Shaping a nanobody against a Bacteroidales nucleotidyltransferase

The surface covered by this nanobody lay on a nucleotidyltransferase from Bacteroidales, where a helix at the start of the chain ran beside a strand near its end. The structures and binding effects that follow were all computed, never measured, and may be mistaken.

Target sequence: MDRYQIIRIIHDYMSRKPVLKAWIFGSFARGEEKAQSDIDILFVPDFEHGSFTLLTHGGMYEDLKQLLGREVDLVVDGSLRPYAQESVERDKILVYERAS

Starting nanobody: QVQLQESGGGLVQAGGSLRLSCAASGRTSDILSTGWFRQAPGKEREFVAAIDRVGGTTKYVDSVKGRFTISRDNSKNTVYLEMNSLKPEDTAVYYCGAGRDILSDDPRPSRFDYWGQGTQVTVSS

Modelled complex:
């Protein structure tokens, strides 16, 4: 499964979930990933039009792990500590945004 | 790493048509979006049209809607801008930009990582 296929899977998955935006970041976004590297995903939940809960997050984690065949780090936007935010902002690549 | 080559510009009468091409080479797997921008003398580079490789979404500036069509041929790594019903105000250097992000709601030049050298479009009245 190549990089474009992985990004397309994430994009299409997020379009079916209560999500406003999603990015990849970390080694995968930089093109530095190894065969067993986790895929780091950052996203903005839609709290207004969906029932986003801890069960929703856990379900998305399990779904993405299954679809991608590898571990994911699924991070809610705004949950990063301030010093991690700068590196993520520098490296992140937008892969899903809900149409207005 | 990514090179963009525009072609298809030229001189055309008002009401006429042109097709611009943006051919990408190099690490084309990095490209998730491609856009056309234009710059008239004394003005800043402005957005014209863009296409999202992943979702297939297209966006246009209002002044070109219904007249211009952007499309992508993945087999050739080429994006096209079909320009119909051209007006003198469409006169500009047209630049192709390619980005590592999918399209956002606000496609501006800073969102694109790679640029071509531009092709002149001149529309005479």
């Amino acid at each position: 499964m190549d990089r474009y296929q992985i990004i397309r899977i994430i994009h299409d998955y997020m379009s079916r979930k209560p999500v406003l935006k999603a990015w990849i970041f970390g080694s995968f976004a930089r093109g530095e990933e190894k065969a067993q590297s986790d895929i780091d995903i950052l996203f903005v939940p839609d709290f207004e039009h969906g029932s986003f809960t801890l069960l929703t997050h856990g379900g998305m984690y399990e779904d993405l792990k299954q679809l991608l065949g590898r571990e994911v780090d699924l991070v809610v936007d705004g949950s990063l500590r301030p010093y991690a935010q700068e590196s993520v902002e520098r490296d992140k690549i937008l892969v899903y945004e809900r149409a207005s | 790493q990514v090179q963009l080559q525009e072609s298809g510009g030229g001189l055309v009468q008002a009401g006429g048509s042109l097709r611009l091409s943006c051919a990408a080479s190099g690490r084309t797997s990095d490209i998730l979006s491609t856009g056309w921008f234009r710059q008239a003398p004394g003005k800043e580079r402005e957005f014209v049209a863009a296409i999202d490789r992943v979702g297939g979404t297209t966006k246009y500036v209002d002044s070109v809607k219904g007249r211009f069509t952007i499309s992508r041929d993945n087999s050739k790594n080429t994006v096209y801008l079909e320009m119909n019903s051209l007006k003198p105000e469409d006169t500009a250097v047209y630049y192709c930009g390619a980005g590592r992000d999918i399209l956002s709601d606000d496609p501006r030049p800073s969102r694109f990582d790679y640029w071509g050298q531009g092709t002149q479009v001149t529309v005479s009245s």

Residues were numbered sequentially along each chain, without an antibody numbering scheme. At the outset, the binder's CDR1 and CDR2 loops met the target helix at Arg3, Tyr4, Ile7, Arg8 and His11, while CDR3 followed the target strand from Leu94 to Glu97. Every substitution was made in the binder, and each mutant was compared with the parent sequence, meaning the best design up to that point.

Relative to the parent sequence, Leu32Thr with Ile102Ser made a far poorer predicted binder. Leu32 in CDR1 had rested against the target's Ile7. Ile102 in CDR3 had lain along the target's Leu94, Val95 and Tyr96, with a main-chain hydrogen bond to Leu94. The mutant could not be placed reliably, perhaps because small polar side chains covered these greasy patches poorly, and it was dropped.

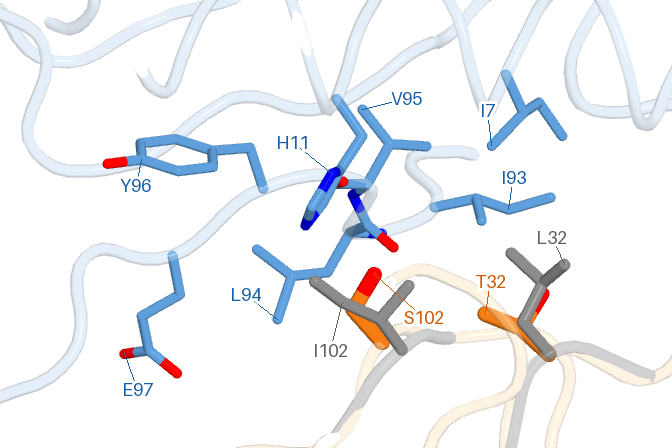
Leu32Thr and Ile102Ser are overlaid on the parent's pose, with old side chains gray, new ones orange, and target residues including Ile7, Leu94 and Val95 blue. Here and below, any dashes link polar atoms that lie close in one sampled model; a bond that most other predictions lack is treated as absent in the text.

As a result of Asp30Glu and Asp105Thr, predicted affinity increased. In CDR1, Asp30 had formed a salt bridge with the target's Arg3, whereas Glu30 found no lasting partner. In CDR3, Asp105 had sat near the like charge of the target's Glu97, and neutral Thr105 now leaned on that residue and made a backbone hydrogen bond to it. Relief of repulsion was a plausible explanation, though neither substitution was tested alone. Both entered the parent sequence.

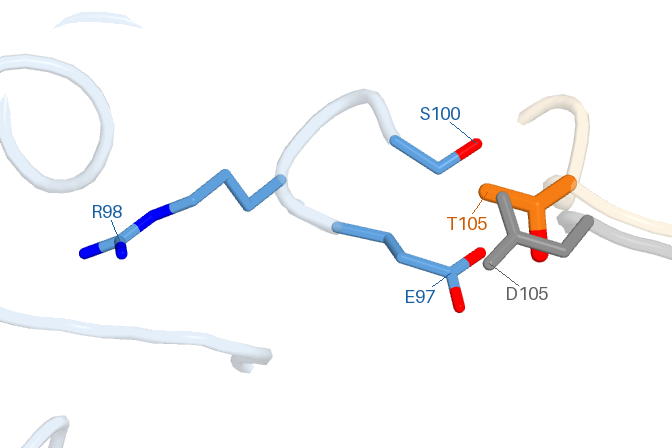
Asp105Thr is shown with target residues Glu97, Arg98 and Ser100.

Swapping in Gly55Val gave a stronger binder, by prediction. Gly55 in CDR2 had only grazed the target's His11, and valine supplied a side chain to set against the ring. The binder's Val54 gave up its own contact with His11, while its Ser104 gained a hydrogen bond to the target's Glu97. Better coverage of the histidine probably helped, and Val55 was carried forward.

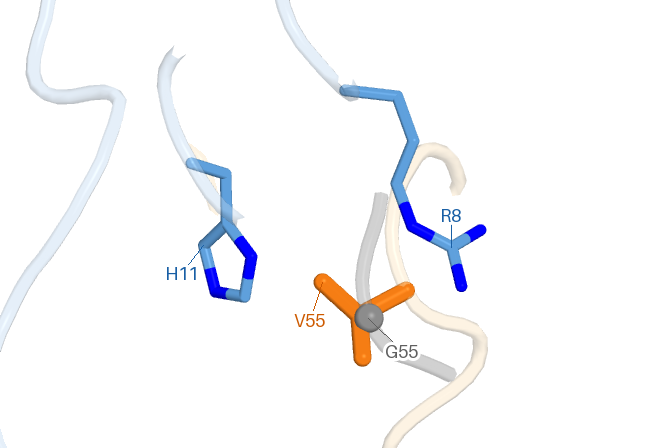
Gly55Val is shown with target residues Arg8 and His11.

When the binder carried Arg100Thr and Ile102Arg, its computed affinity fell sharply. In CDR3, Arg100 had lain against the target's Ile93, and Ile102 along the neighbouring stretch of strand. No dependable binding arrangement emerged for the mutant. Shortening one side chain and putting a charge on the other may have spoiled the fit to this largely nonpolar strand, so the parent stayed.

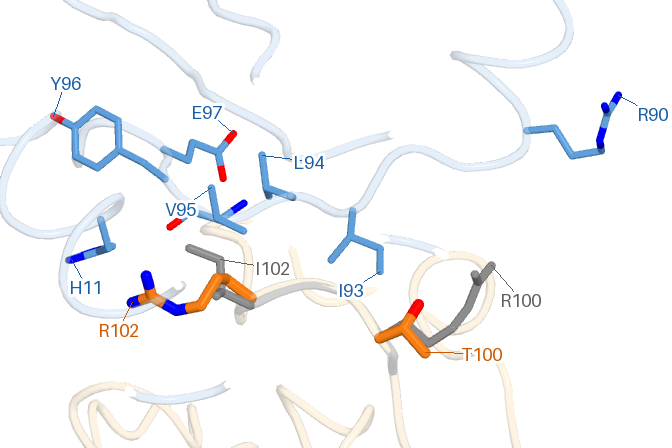
Arg100Thr and Ile102Arg are overlaid on the parent's pose near target residues Ile93, Leu94, Val95 and Tyr96.

Compared with the parent sequence, Leu32Met and Ile102Leu produced a much poorer binder in the model. Met32 touched the target's Tyr4 and Ile7 just as leucine had. Leu102 kept the main-chain bond to the target's Leu94 and the contact with Val95, but traded packing against Leu94 and Tyr96 for His11. The binder's Ser104 also lost its bond to Glu97. Both substitutions preserved nonpolar character, which suggested that shape mattered too. Neither was kept.

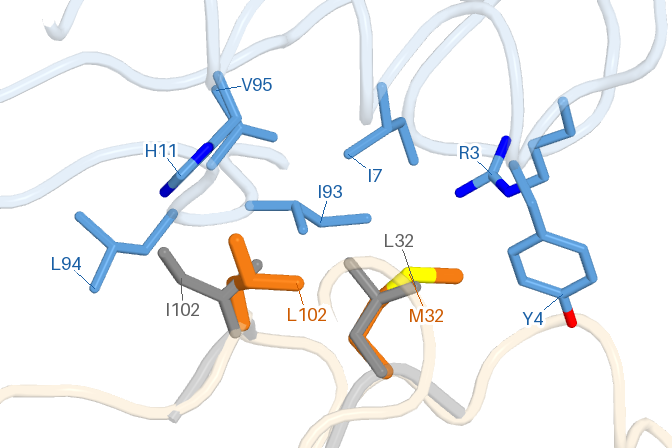
Leu32Met and Ile102Leu are shown with target residues including Tyr4, Ile7, His11 and Val95.

Following Ile31Val and Arg53Pro, predicted affinity decreased steeply. Ile31 in CDR1 had merely brushed the target's Tyr4, but Arg53 in CDR2 had both pressed against it and hydrogen bonded to it. The model gave this mutant no trustworthy position. Proline lacks arginine's reach and constrains the backbone, making it the likelier culprit, although the pair could not prove that. Both were discarded.

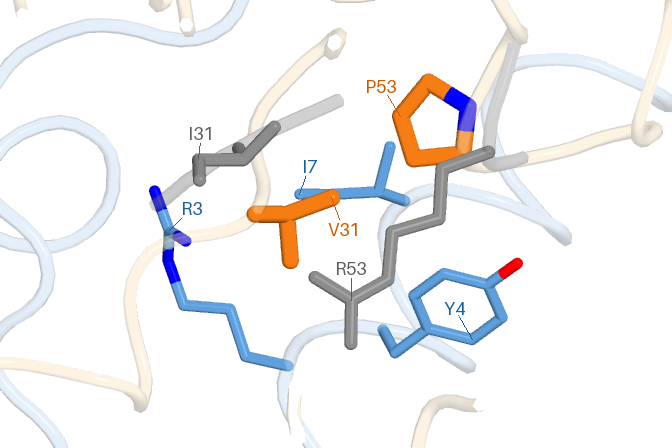
Ile31Val and Arg53Pro are shown with target residues Arg3, Tyr4 and Ile7.

With Leu32Met and Val55Asp swapped in, the binder came out weaker by prediction. Met32 again preserved the contacts with the target's Tyr4 and Ile7, and Asp55 still met His11. The losses lay nearby: the binder's Ser29 and Arg53 no longer hydrogen bonded to Tyr4, and its Val54 left Ile7 while regaining His11. The loops seemed to have shifted on the helix, and the parent was retained.

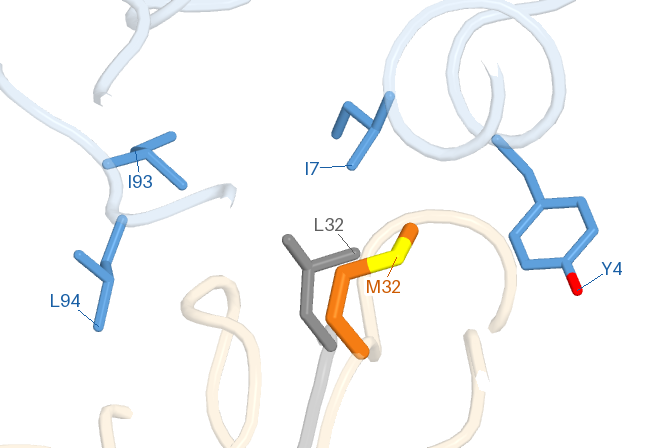
Leu32Met is shown with target residues Tyr4, Ile7, Ile93 and Leu94.

Once the binder carried Leu32Val and Val55Lys, its expected affinity dropped a long way. The parent's contacts, from Leu32 to the target's Tyr4 and Ile7 and from Val55 to His11, gave way to an unresolved binding mode. Valine may have been too short, or lysine unwelcome near the target's positively charged Arg8. This mutant was also set aside.

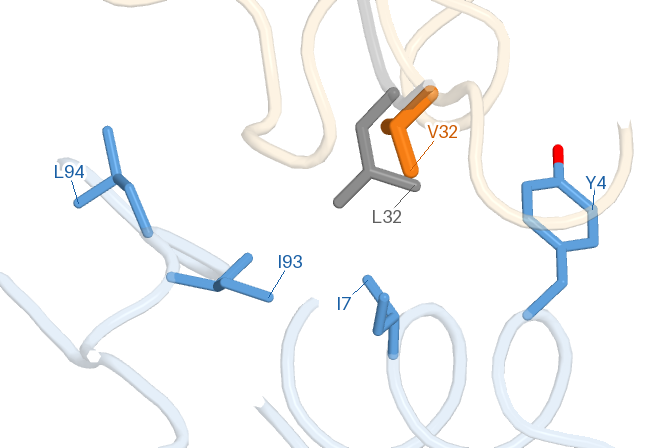
Leu32Val is shown with target residues Tyr4, Ile7, Ile93 and Leu94.

Relative to the parent sequence, Arg100Glu made a poorer predicted binder. Arginine had rested on the target's Ile93, which glutamate hardly reached. The shorter side chain and reversed charge presumably suited this end of the strand less well, and Arg100 remained.

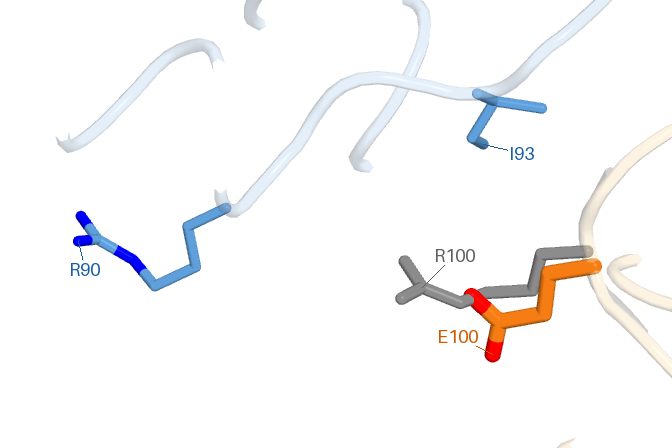
Arg100Glu is shown with target residues Arg90 and Ile93.

As a result of Ser29Met and Asp101Tyr, computed affinity rose. Met29 in CDR1 kept serine's backbone hydrogen bond to the target's Tyr4, added one to Arg3, and lay against that arginine. Tyr101 in CDR3 stayed against the target's Leu94 but gave up aspartate's bond to its backbone. Elsewhere, the binder's Arg27 and Arg100 bonded to the backbone of the target's Arg30 and Arg90, respectively, and its Leu32 reached Ile93. In exchange, the binder's Val54 lost a backbone bond to Arg8, and Ile102 stopped packing against Leu94 and Tyr96. The broader footprint may have outweighed these losses, with the credit undivided between the substitutions. Both joined the parent sequence.

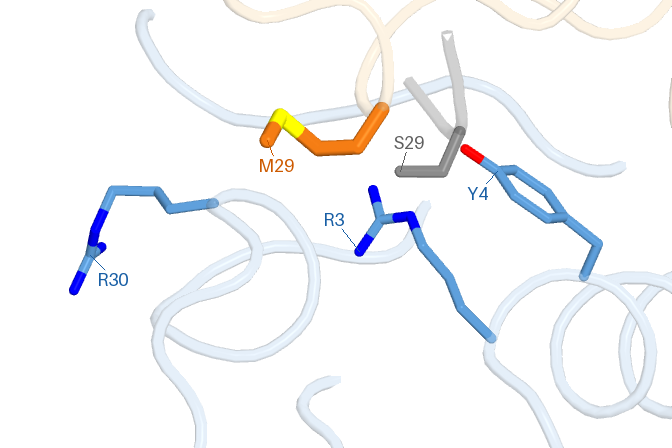
Ser29Met is shown with target residues Arg3, Tyr4 and Arg30.

Swapping in Met29Phe and Arg53Trp left a far weaker binder in the prediction. Phe29 spread over the target's Arg3, Arg30 and Gly31 but lost the backbone bond to Tyr4. Trp53 still lay against Tyr4, without arginine's hydrogen bond. The binder's Ile31 and Val54 picked up contacts with Tyr4, and its Arg100 bonded to the backbone of Asp91, while Ser104 let go of Glu97. The added aromatic surface apparently failed to compensate, and the parent stood.

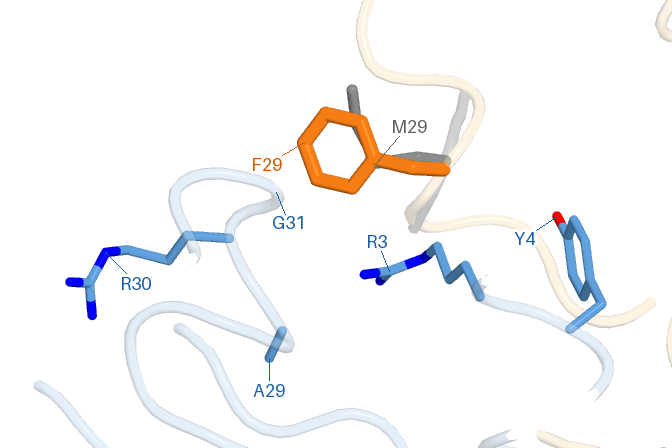
Met29Phe is shown with target residues including Arg3, Tyr4, Arg30 and Gly31.

When the binder carried Met29Ile and Tyr101His, its predicted affinity fell greatly. Ile29 retained the packing against the target's Arg3 and the backbone bond to Tyr4, but not the bond to Arg3. His101 touched the target's Leu94 as tyrosine had, and the binder's Ile102 regained contact there. Such modest differences did not explain so large a drop. Neither substitution was adopted.

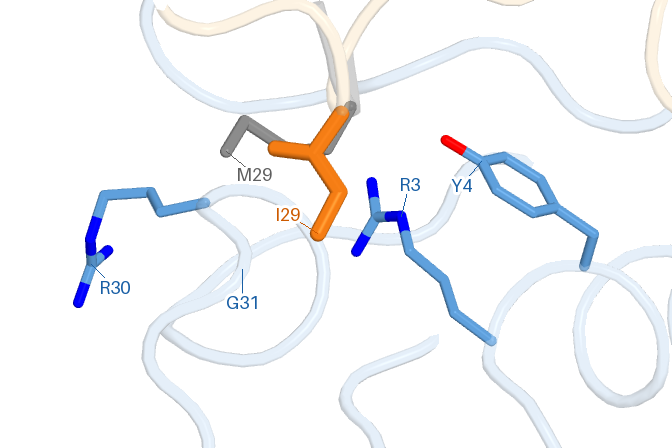
Met29Ile is shown with target residues Arg3, Tyr4, Arg30 and Gly31.

Against the parent sequence, Val55Phe made a poorer binder in the model. The ring reached the target's Arg8 as well as His11, and the binder's Val54 recovered its backbone bond to Arg8. However, the binder's Met29 lost its bond to Tyr4, Leu32 left Ile7, and Ser104 left Glu97. Extra bulk may have nudged the rest of the binder out of place, so valine stayed.

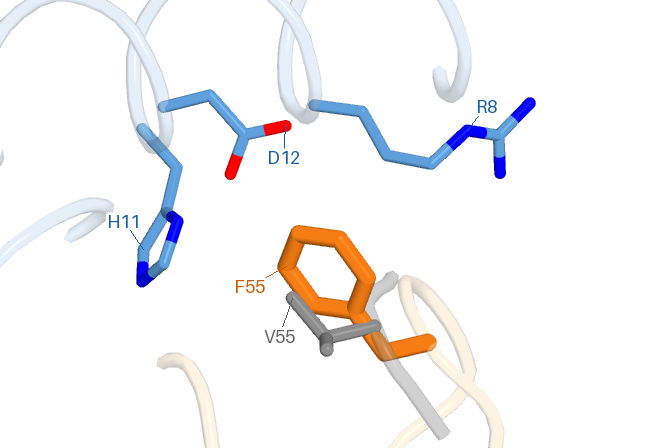
Val55Phe is shown with target residues Arg8, His11 and Asp12.

With Val54Pro, expected affinity decreased sharply. Valine in CDR2 had spanned the target's Ile7 and Arg8, whereas proline touched only Ile7. The binder's Tyr101, Ile102 and Thr105 gained contacts along the target strand, but Met29 stopped packing against Arg3, and Arg100 lost its bonds to the backbone of Arg90 and Leu94. A stiffened loop may have altered how the whole binder sat. The substitution was not kept.

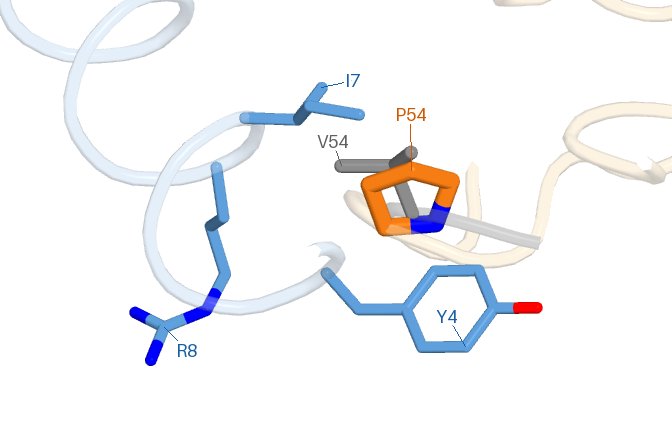
Val54Pro is shown with target residues Tyr4, Ile7 and Arg8.

Swapping in Arg53Leu and Val55Ser yielded a much weaker predicted binder. Arg53 had engaged the target's Tyr4, and Val55 had covered His11, but the mutant had no credible placement. Leucine's side chain cannot hydrogen bond and serine offers little nonpolar surface, so either could have loosened CDR2. The parent was unchanged.

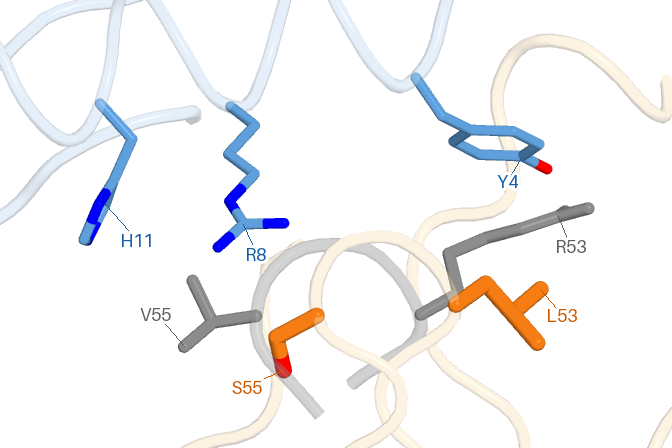
Arg53Leu and Val55Ser are shown with target residues Tyr4, Arg8 and His11.

When the binder carried Arg53Asp, its computed affinity fell steeply. Aspartate still touched the target's Tyr4 but made no hydrogen bond to it. The binder's Met29 lost its packing against Arg3 and its bond to Tyr4, and Ser104 lost Glu97, despite new contacts from Val54 to Tyr4 and Thr105 to Glu97. This single substitution suggested that arginine's length and hydrogen bonding mattered beyond simple contact, and Arg53 was retained.

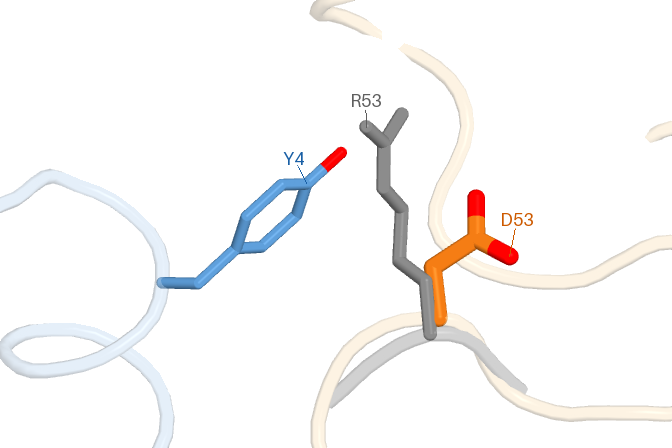
Arg53Asp is shown with target residue Tyr4.

Relative to the parent sequence, Arg100Phe made a far poorer predicted binder. Phenylalanine preserved the contact with the target's Ile93 and the main-chain bond to Leu94, and the binder's Glu30 also reached Ile93. What disappeared was arginine's hydrogen bonding to the backbone of the target's Arg90 and Lys92. Like glutamate earlier, phenylalanine could not donate side-chain hydrogen bonds, which probably contributed to the decline. Arginine stayed.

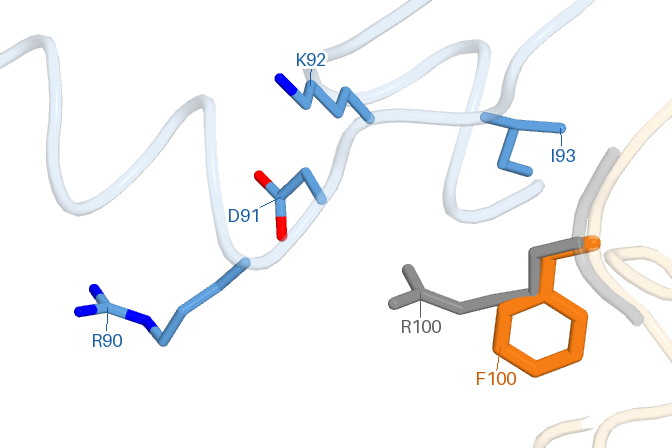
Arg100Phe is shown with target residues Arg90, Asp91, Lys92 and Ile93.

As a result of Ile102Tyr, predicted affinity decreased greatly. Isoleucine had nestled against the target's His11 and Val95 while bonding to Leu94 through the main chain. With tyrosine, the complex could not be modelled with any certainty. The large, polar-tipped ring probably fitted badly where helix and strand met, and it was not adopted.

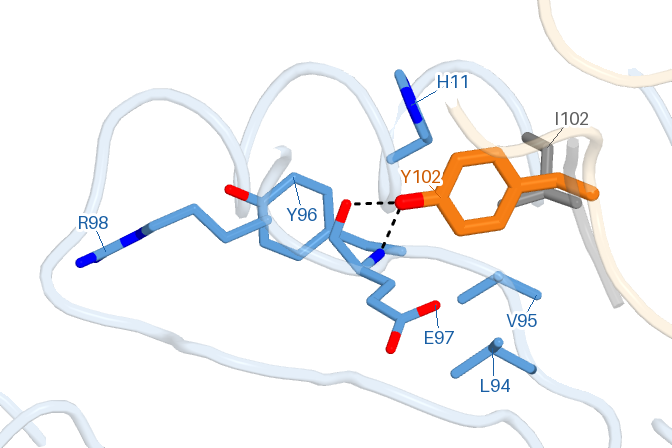
Ile102Tyr is shown with target residues including His11, Leu94, Val95 and Tyr96.

The best design overall therefore combined Ser29Met, Asp30Glu, Gly55Val, Asp101Tyr and Asp105Thr. It was predicted to bind far better than the starting nanobody, and its interface was modelled with confidence.

Final nanobody: QVQLQESGGGLVQAGGSLRLSCAASGRTMEILSTGWFRQAPGKEREFVAAIDRVVGTTKYVDSVKGRFTISRDNSKNTVYLEMNSLKPEDTAVYYCGAGRYILSTDPRPSRFDYWGQGTQVTVSS

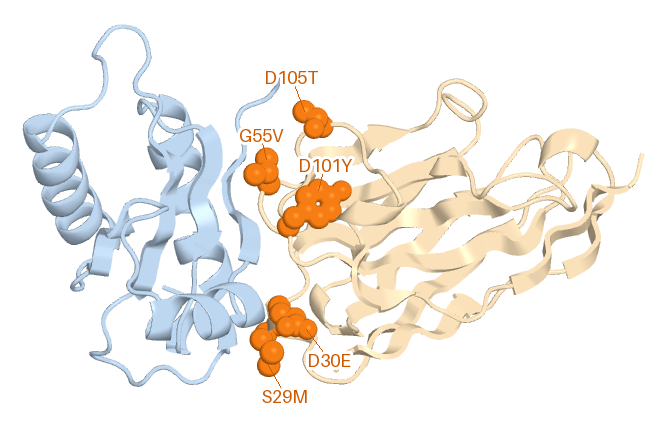
The whole final complex is shown with the target pale blue, the binder pale orange, and side chains that differ from the start as orange spheres.

Taken together, the predictions favored a binder that held both the helix and the strand. On the helix, they favored the binder's Arg53 for packing and hydrogen bonding against the target's Tyr4, with compact nonpolar Val54 against Ile7 and Arg8, and Val55 against His11, where valine outperformed both glycine and phenylalanine. Flexible Met29 beside the target's Arg3 and Leu32 across Tyr4, Ile7 and Ile93 completed that side, although both were only ever varied in pairs.

On the strand, the predictions favored the binder's Arg100, long enough to cover the target's Ile93 and donate hydrogen bonds to the backbone near it, and branched, nonpolar Ile102 against His11 and Val95. Both also paired with the main chain of Leu94. Again on evidence from paired substitutions, they favored Tyr101 against Leu94 and an uncharged residue at binder position 105, near the target's Glu97, which ended up engaged by the binder's Ser104 and Arg111. They argued against proline in CDR2, acidic residues at binder positions 53 and 100, and large rings at 55, 100 and 102, even where a ring touched more of the target.